Side chains at a minibinder's interface with an anti-sigma factor antagonist

An isoleucine juts from a helix of the target, an anti-sigma factor antagonist, offering a partner both a greasy side chain and a backbone open to hydrogen bonding. Arginines lie to one side of it and a largely nonpolar patch to the other. The binder facing this site is a 64-residue miniprotein with three helices.

Target sequence: MNLKIDIQKDGQAYRIKLAGEIDAYTAPKLKEKFMEITEHTEPEIIVDLTDVSYMDSTGLGVFIALLKANKKNNGSLKFVGVSERIKRLFDITGLTDILNVNSQVEGGVK

Starting binder sequence: MLRRALLSHLENDTAESARGFKAAVAENVRRRPRLPGEPELIRIAFDFADRAIPENEEAERRRQ

All structures and binding effects described here are computed predictions, not laboratory measurements.

At the start, the binder's first helix lays leucines against target I64, K68 and the stretch from T93 to I98. Its second helix uses N28 to hydrogen bond to the backbone of target D91 and I92. Its third helix runs from a salt bridge with target R85 to the surface around target S57, L60 and G61. Each variant is made from the best design so far, called the parent, and is compared with it.

Binder E11, in the first helix, only grazes target K71. Would E11D hurt how the binder sticks? No, the prediction shows no real effect, and the parent stays. The shorter aspartate has no lasting contact with the target, which suggests that the glutamate's brush with the lysine is worth little.

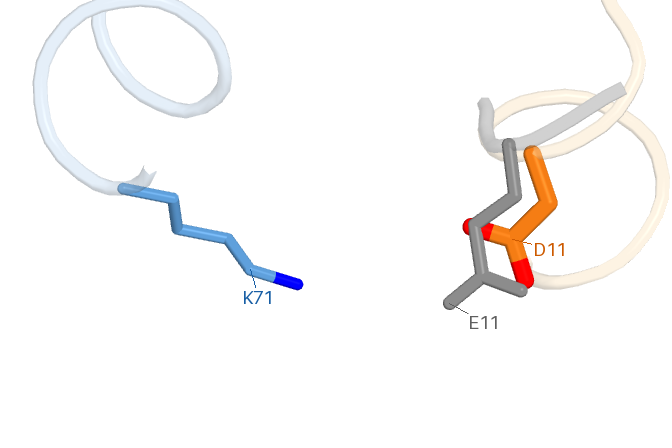
E11D near target K71, with the old side chain in gray, the new one in orange and target residues in blue. Here and below, any dashes link polar atoms that lie close in one sampled model; the text goes by what most predictions agree on, which may be fewer bonds.

Binder F21, in the second helix, makes slight contact with target T93. After F21S, does binding go down? Yes, predicted binding falls sharply, and the variant cannot be placed on the target with any confidence. So light a contact hardly explains the loss. The ring may also support the binder's own core, a job that a small polar serine would do poorly.

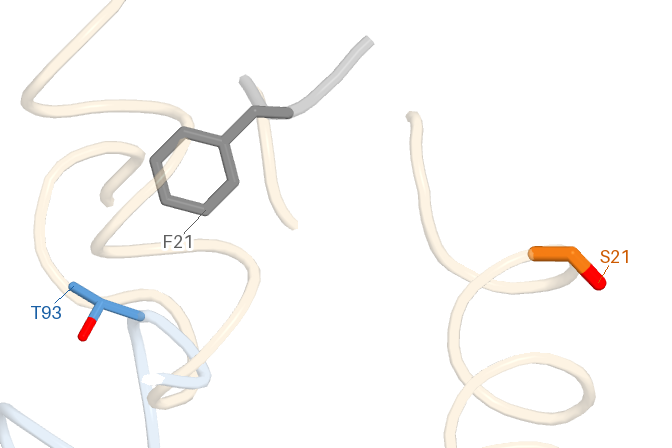
F21S near target T93, with the variant laid onto the parent's pose.

Binder L7, in the first helix, rests against target I98. Is the L7E variant a weaker or stronger partner? Apparently neither, as modelled, so the leucine is kept. Glutamate only skims I98, yet the reduced packing carries no evident cost. This position probably lies at the rim of the interface, where a charge can stay in water.

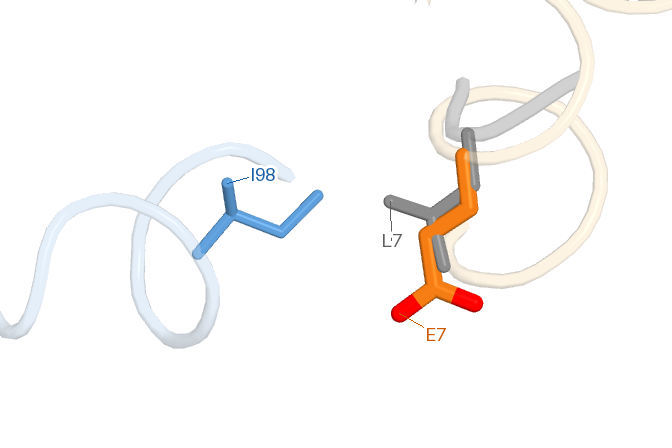
L7E beside target I98.

Binder E38, early in the third helix, has only glancing contact with target R88 and I92. Is E38D likely to make the binder stickier? Yes, it is predicted to be far stickier, and this variant becomes the parent. Aspartate forms a salt bridge with target R88. Binder V29 takes over from R32 and A45 in packing against target I92, binder L41 gains target L89, and binder L10 stops packing against target K68. Since the charge is unchanged, the likely explanation is geometry: a side chain one carbon shorter seems to hold the carboxylate where the arginine can meet it.

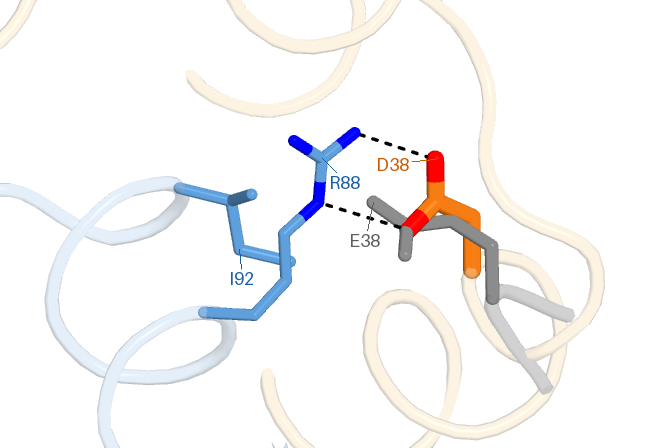
E38D with target R88 and I92.

Binder R51, in the third helix, lies against target S57. Does R51T favor or disfavor binding? It does neither in the prediction, and it is not carried forward. Threonine makes no consistent contact with the target, so the arginine's packing here appears to be dispensable.

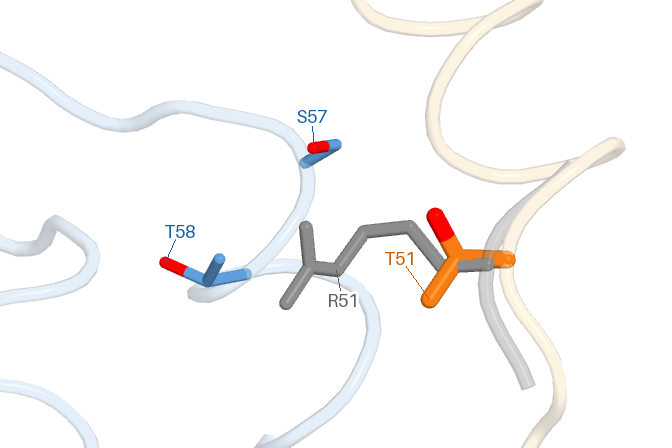
R51T near target S57 and T58.

Binder V25, in the second helix, is just within reach of target I92 and T93. Would V25S hurt the binder's hold? Yes, it is predicted to hurt badly. Serine keeps no stable contact, and its neighbors let go too: binder F21 leaves target T93, V29 leaves target I92, and N28 loses its hydrogen bond to target D91. Extra packing by binder F48 does not compensate. Valine's nonpolar bulk probably helps seat the whole helix.

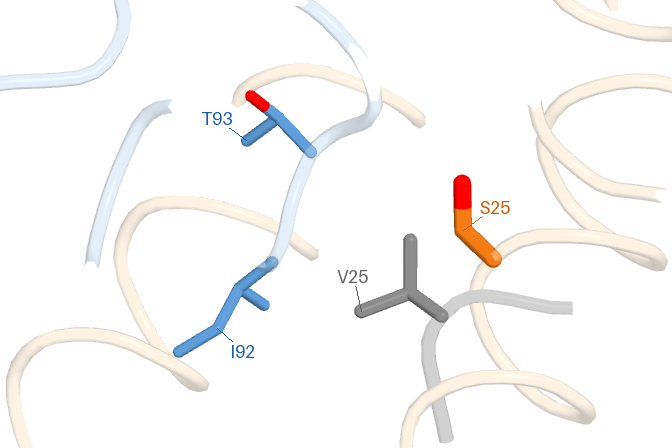
V25S with target I92 and T93.

Binder L10, in the first helix, presses against target I64 and has a backbone hydrogen bond to target K68. Does binding drop after L10F? Yes, computed binding goes down. The ring reaches target I64, K68, L95 and I98, and binder D13 gains a salt bridge to K68. However, binder L2 and F21 come off target T93, and binder V29 comes off target I92. The larger side chain seems to win its contacts at the expense of the fit elsewhere.

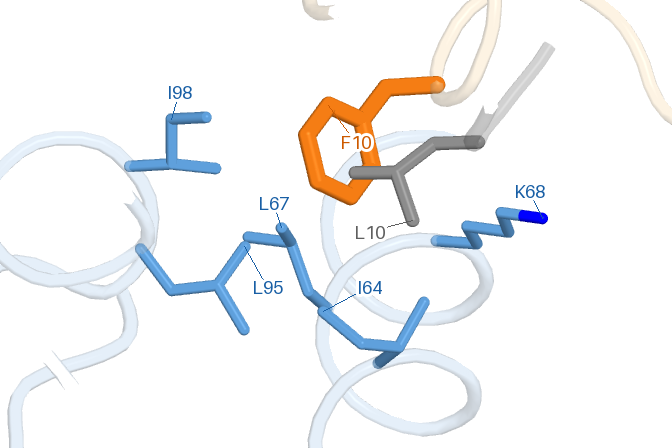
L10F among target I64, L67, K68, L95 and I98.

Binder I53, in the third helix, lightly brushes target I64 and K68. Is the I53P variant a weaker or stronger partner? Weaker, according to the prediction. Proline holds no steady contact and the binder shifts on the target, with binder L2 losing target T93 and binder L6 losing target G94 and L95, while binder L10 and D13 engage target K68. Proline lacks the backbone hydrogen that a helix relies on, so a distorted third helix is a plausible cause.

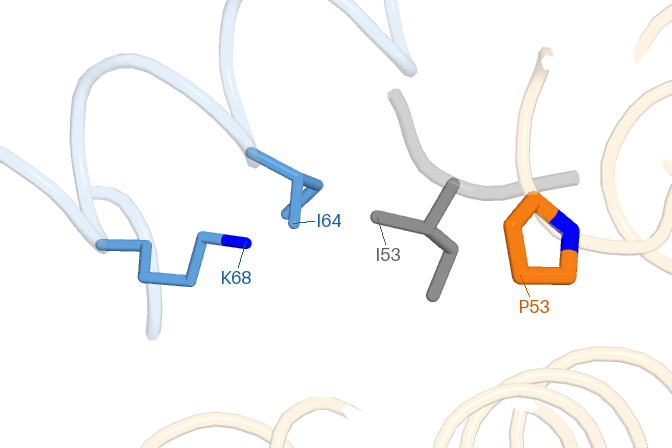
I53P near target I64 and K68.

Binder L35, in the loop between the second and third helices, leans on target R88. Is L35W likely to make the binder stickier? No, it is expected to be much less sticky. Tryptophan touches both R88 and I92 on the target, but binder P33 loses its backbone hydrogen bond to R88 and binder V29 loses I92. The bulky ring probably pushes the loop out of an arrangement that suits the arginine.

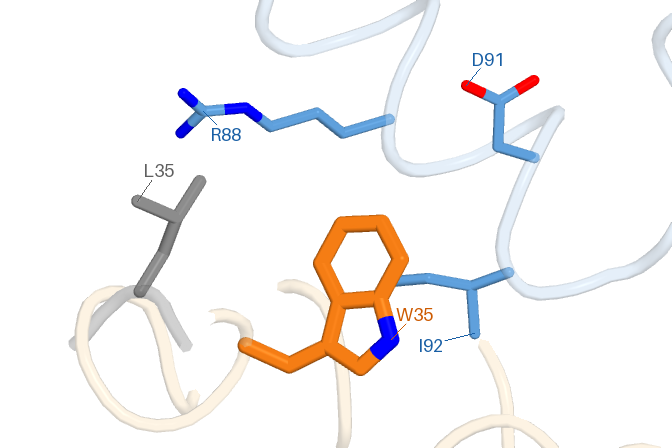
L35W with target R88, D91 and I92, with the parent laid onto the variant's pose.

The parent still has L10 against target I64, with its backbone hydrogen bond to target K68. Does L10Y favor or disfavor binding? It strongly disfavors predicted binding. Tyrosine contacts target I64, L95 and I98 and hydrogen bonds to the backbone of target T93. Meanwhile, binder L2 loses target T93 and G94, and binder L6 loses target L95. The ring appears to intrude on surface that those leucines already cover, and a new hydrogen bond does not repay the disruption.

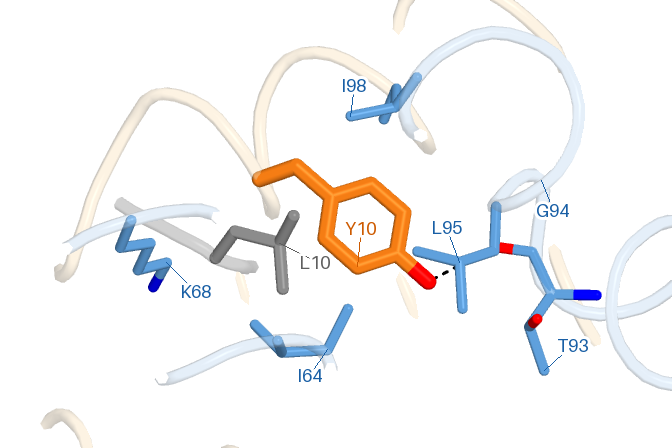
L10Y among target I64, K68, T93, G94, L95 and I98.

Binder A45, in the third helix, scarcely meets target L89 and T93. Would A45M hurt how the binder sticks? Yes, the predicted harm is large. Methionine extends to target L60, L89 and T93, while binder L10, F21 and V29 lose their packing on target I64, T93 and I92, respectively. A lightly touching alanine need not mark an empty pocket, and here a long side chain may wedge the surfaces apart.

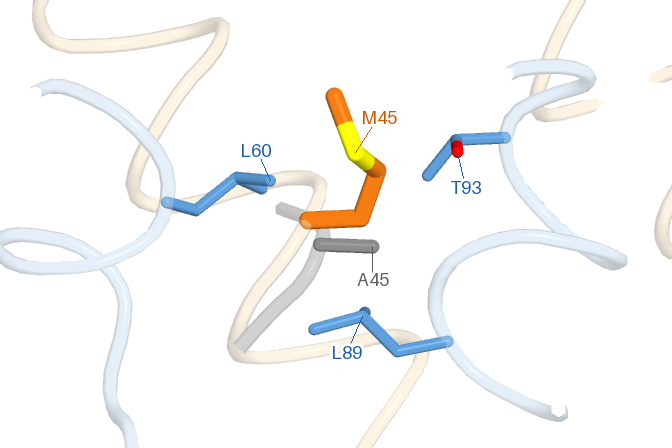
A45M with target L60, L89 and T93.

Threonine is a smaller step from that same alanine beside target L89 and T93. After A45T, does binding go down? Yes, modelled binding falls, though less than with methionine. Threonine sits against target I92 and T93, binder V29 loses I92, and binder L10 moves from target I64 to L67 and K68. Together, the two substitutions suggest that position 45 has little spare room. Threonine is also less suited to a helix than alanine.

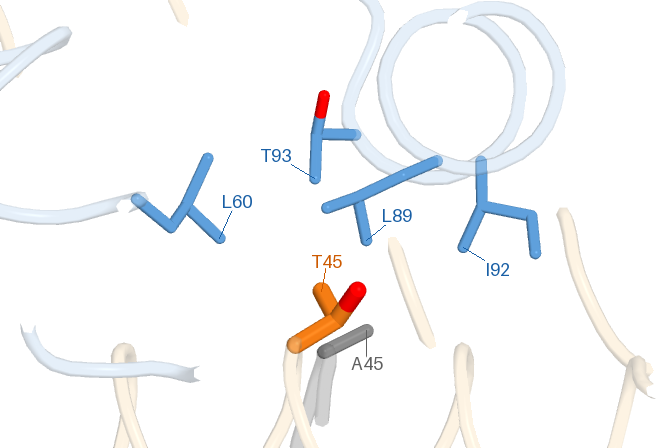
A45T with target L60, L89, I92 and T93.

Binder F48, in the third helix, covers target S57, L60, G61 and I64. Is the F48Y variant a weaker or stronger partner? Stronger, the prediction indicates, and it becomes the parent, now carrying E38D+F48Y. Tyrosine gives up S57 but stays on L60, G61 and I64, where the glycine leaves room for a flat ring. Binder D13 gains a salt bridge with target K68, and binder L10 trades target I64 for L67 and K68. Binder N28 loses its bond to target D91, and binder V29 leaves target I92. These contacts do not explain the gain, since the hydroxyl has no evident target partner and similar rearrangements occur in variants that fare worse.

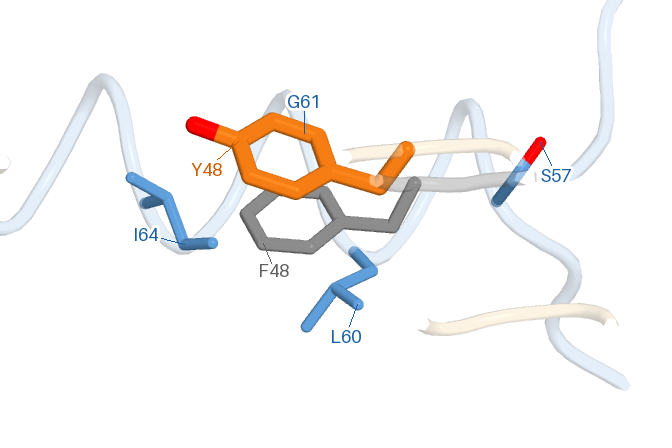
F48Y over target S57, L60, G61 and I64.

In this parent, binder L10 lies against target L67 and K68. Is L10W likely to make the binder stickier? No, it is predicted to be far less sticky. Tryptophan spreads over target I64, L67, L95 and I98, and binder H9 and N12 gain backbone hydrogen bonds to target K68. As with tyrosine, though, binder L2 loses target T93 and G94, and binder L6 loses target L95. Every aromatic tried here takes L2 off T93, which suggests that a ring is too bulky for the first helix to lie as it does with leucine.

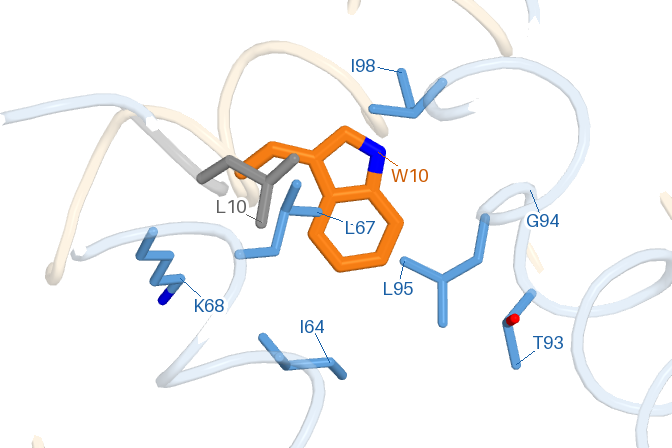
L10W among target I64, L67, K68, T93, G94, L95 and I98.

Binder V25 remains in faint contact with target I92 and T93. Does V25N favor or disfavor binding? It disfavors binding in the prediction. Asparagine grazes the same residues and nothing else changes at the interface, so the contacts offer no explanation. A polar amide may be poorly suited to a sheltered spot where valine is comfortable.

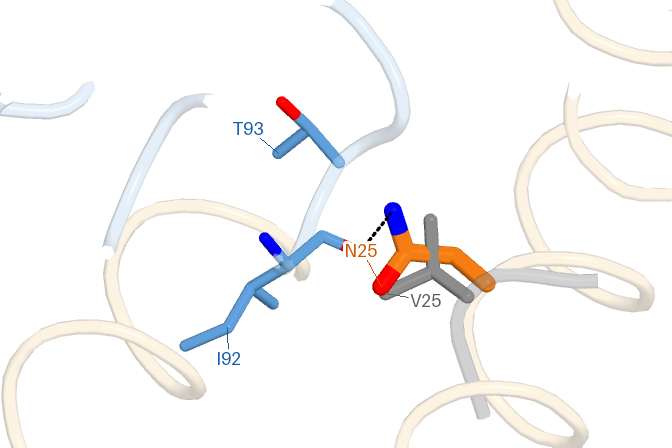
V25N beside target I92 and T93.

Binder R32, in the loop after the second helix, holds its positive charge close to that of target R88. Would R32M hurt the binder's hold? No, it is predicted to help, and it joins E38D+F48Y in the parent. Methionine settles against target I92, binder N28 regains its hydrogen bond to the backbone of target D91, and binder L10 picks up target I98. The substitution probably both relieves charge repulsion and supplies a flexible nonpolar partner for the isoleucine, although this variant cannot separate the two effects.

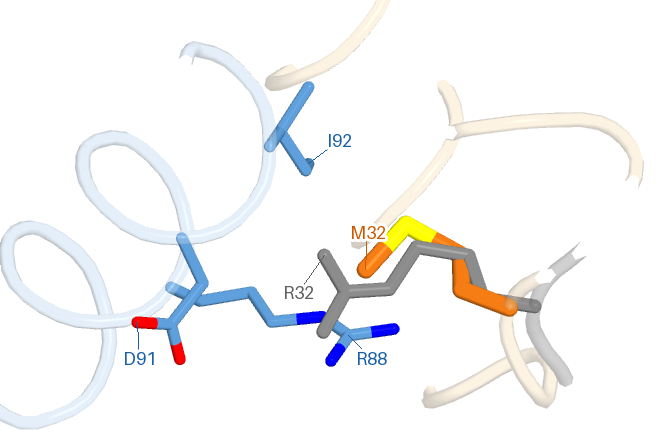
R32M with target R88, D91 and I92.

With M32 in place, binder V25 still only skims target I92 and T93. Does binding go down after V25A? Yes, predicted binding drops, and valine is kept. Alanine has the same faint contacts, but binder N28 loses its bond to target D91 and binder L2 leaves target T93 and G94, while binder H9 and E11 gain contacts with target K68 and K71, respectively. Because alanine is nonpolar, polarity alone cannot account for the results at this position. Valine's size and shape probably matter as well.

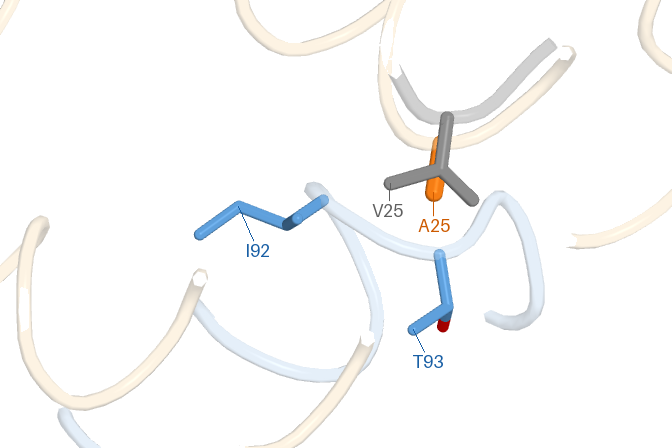
V25A beside target I92 and T93.

The best design of the series is R32M+E38D+F48Y. It ranks far above the starting design, and its interface is predicted with confidence.

Final binder sequence: MLRRALLSHLENDTAESARGFKAAVAENVRRMPRLPGDPELIRIAFDYADRAIPENEEAERRRQ

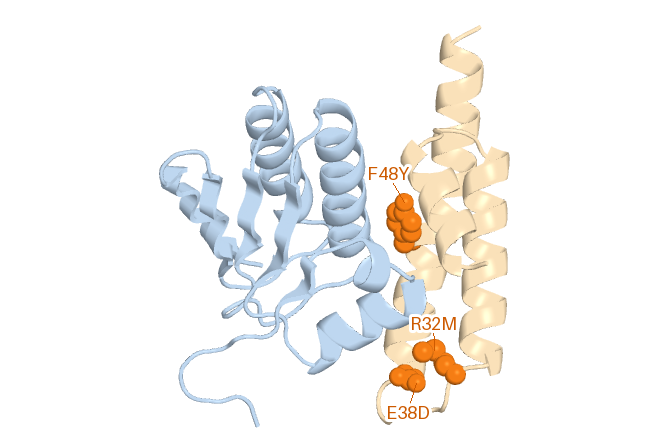
The final complex, with the target in pale blue, the binder in pale orange and the side chains from R32M+E38D+F48Y as orange spheres.

The predictions favor a binder that caters to the target's arginines. Target R88 is met by a short acid at binder position 38, the backbone of P33, and leucines at 35 and 41. Nearby, binder position 32 does better as a methionine on target I92 than as another positive charge. Binder E40 pairs with target R85, binder D13 pairs with target K68, and binder N28 bonds to the backbone of target D91 and I92, though no variant tests these three directly.

Across the nonpolar surface, the predictions favor tyrosine at binder position 48 over target L60, G61 and I64, with binder I44 against target D56, S57 and L89. They also favor leucine at binder position 10, which leaves L2 and L6 seated on the target stretch from T93 to I98. Some lightly touching binder positions matter greatly, and the modelled preference is for phenylalanine at 21, valine at 25 and alanine at 45. Binder positions 7, 11 and 51 tolerate the substitutions tried.

The predictions argue against aromatic rings at binder position 10, tryptophan at 35, added bulk at 45, proline at 53, serine at 21, and smaller or polar side chains at 25. On this target, a larger side chain often gains contacts while its neighbors lose theirs, so each substitution is best judged by what happens to the whole interface.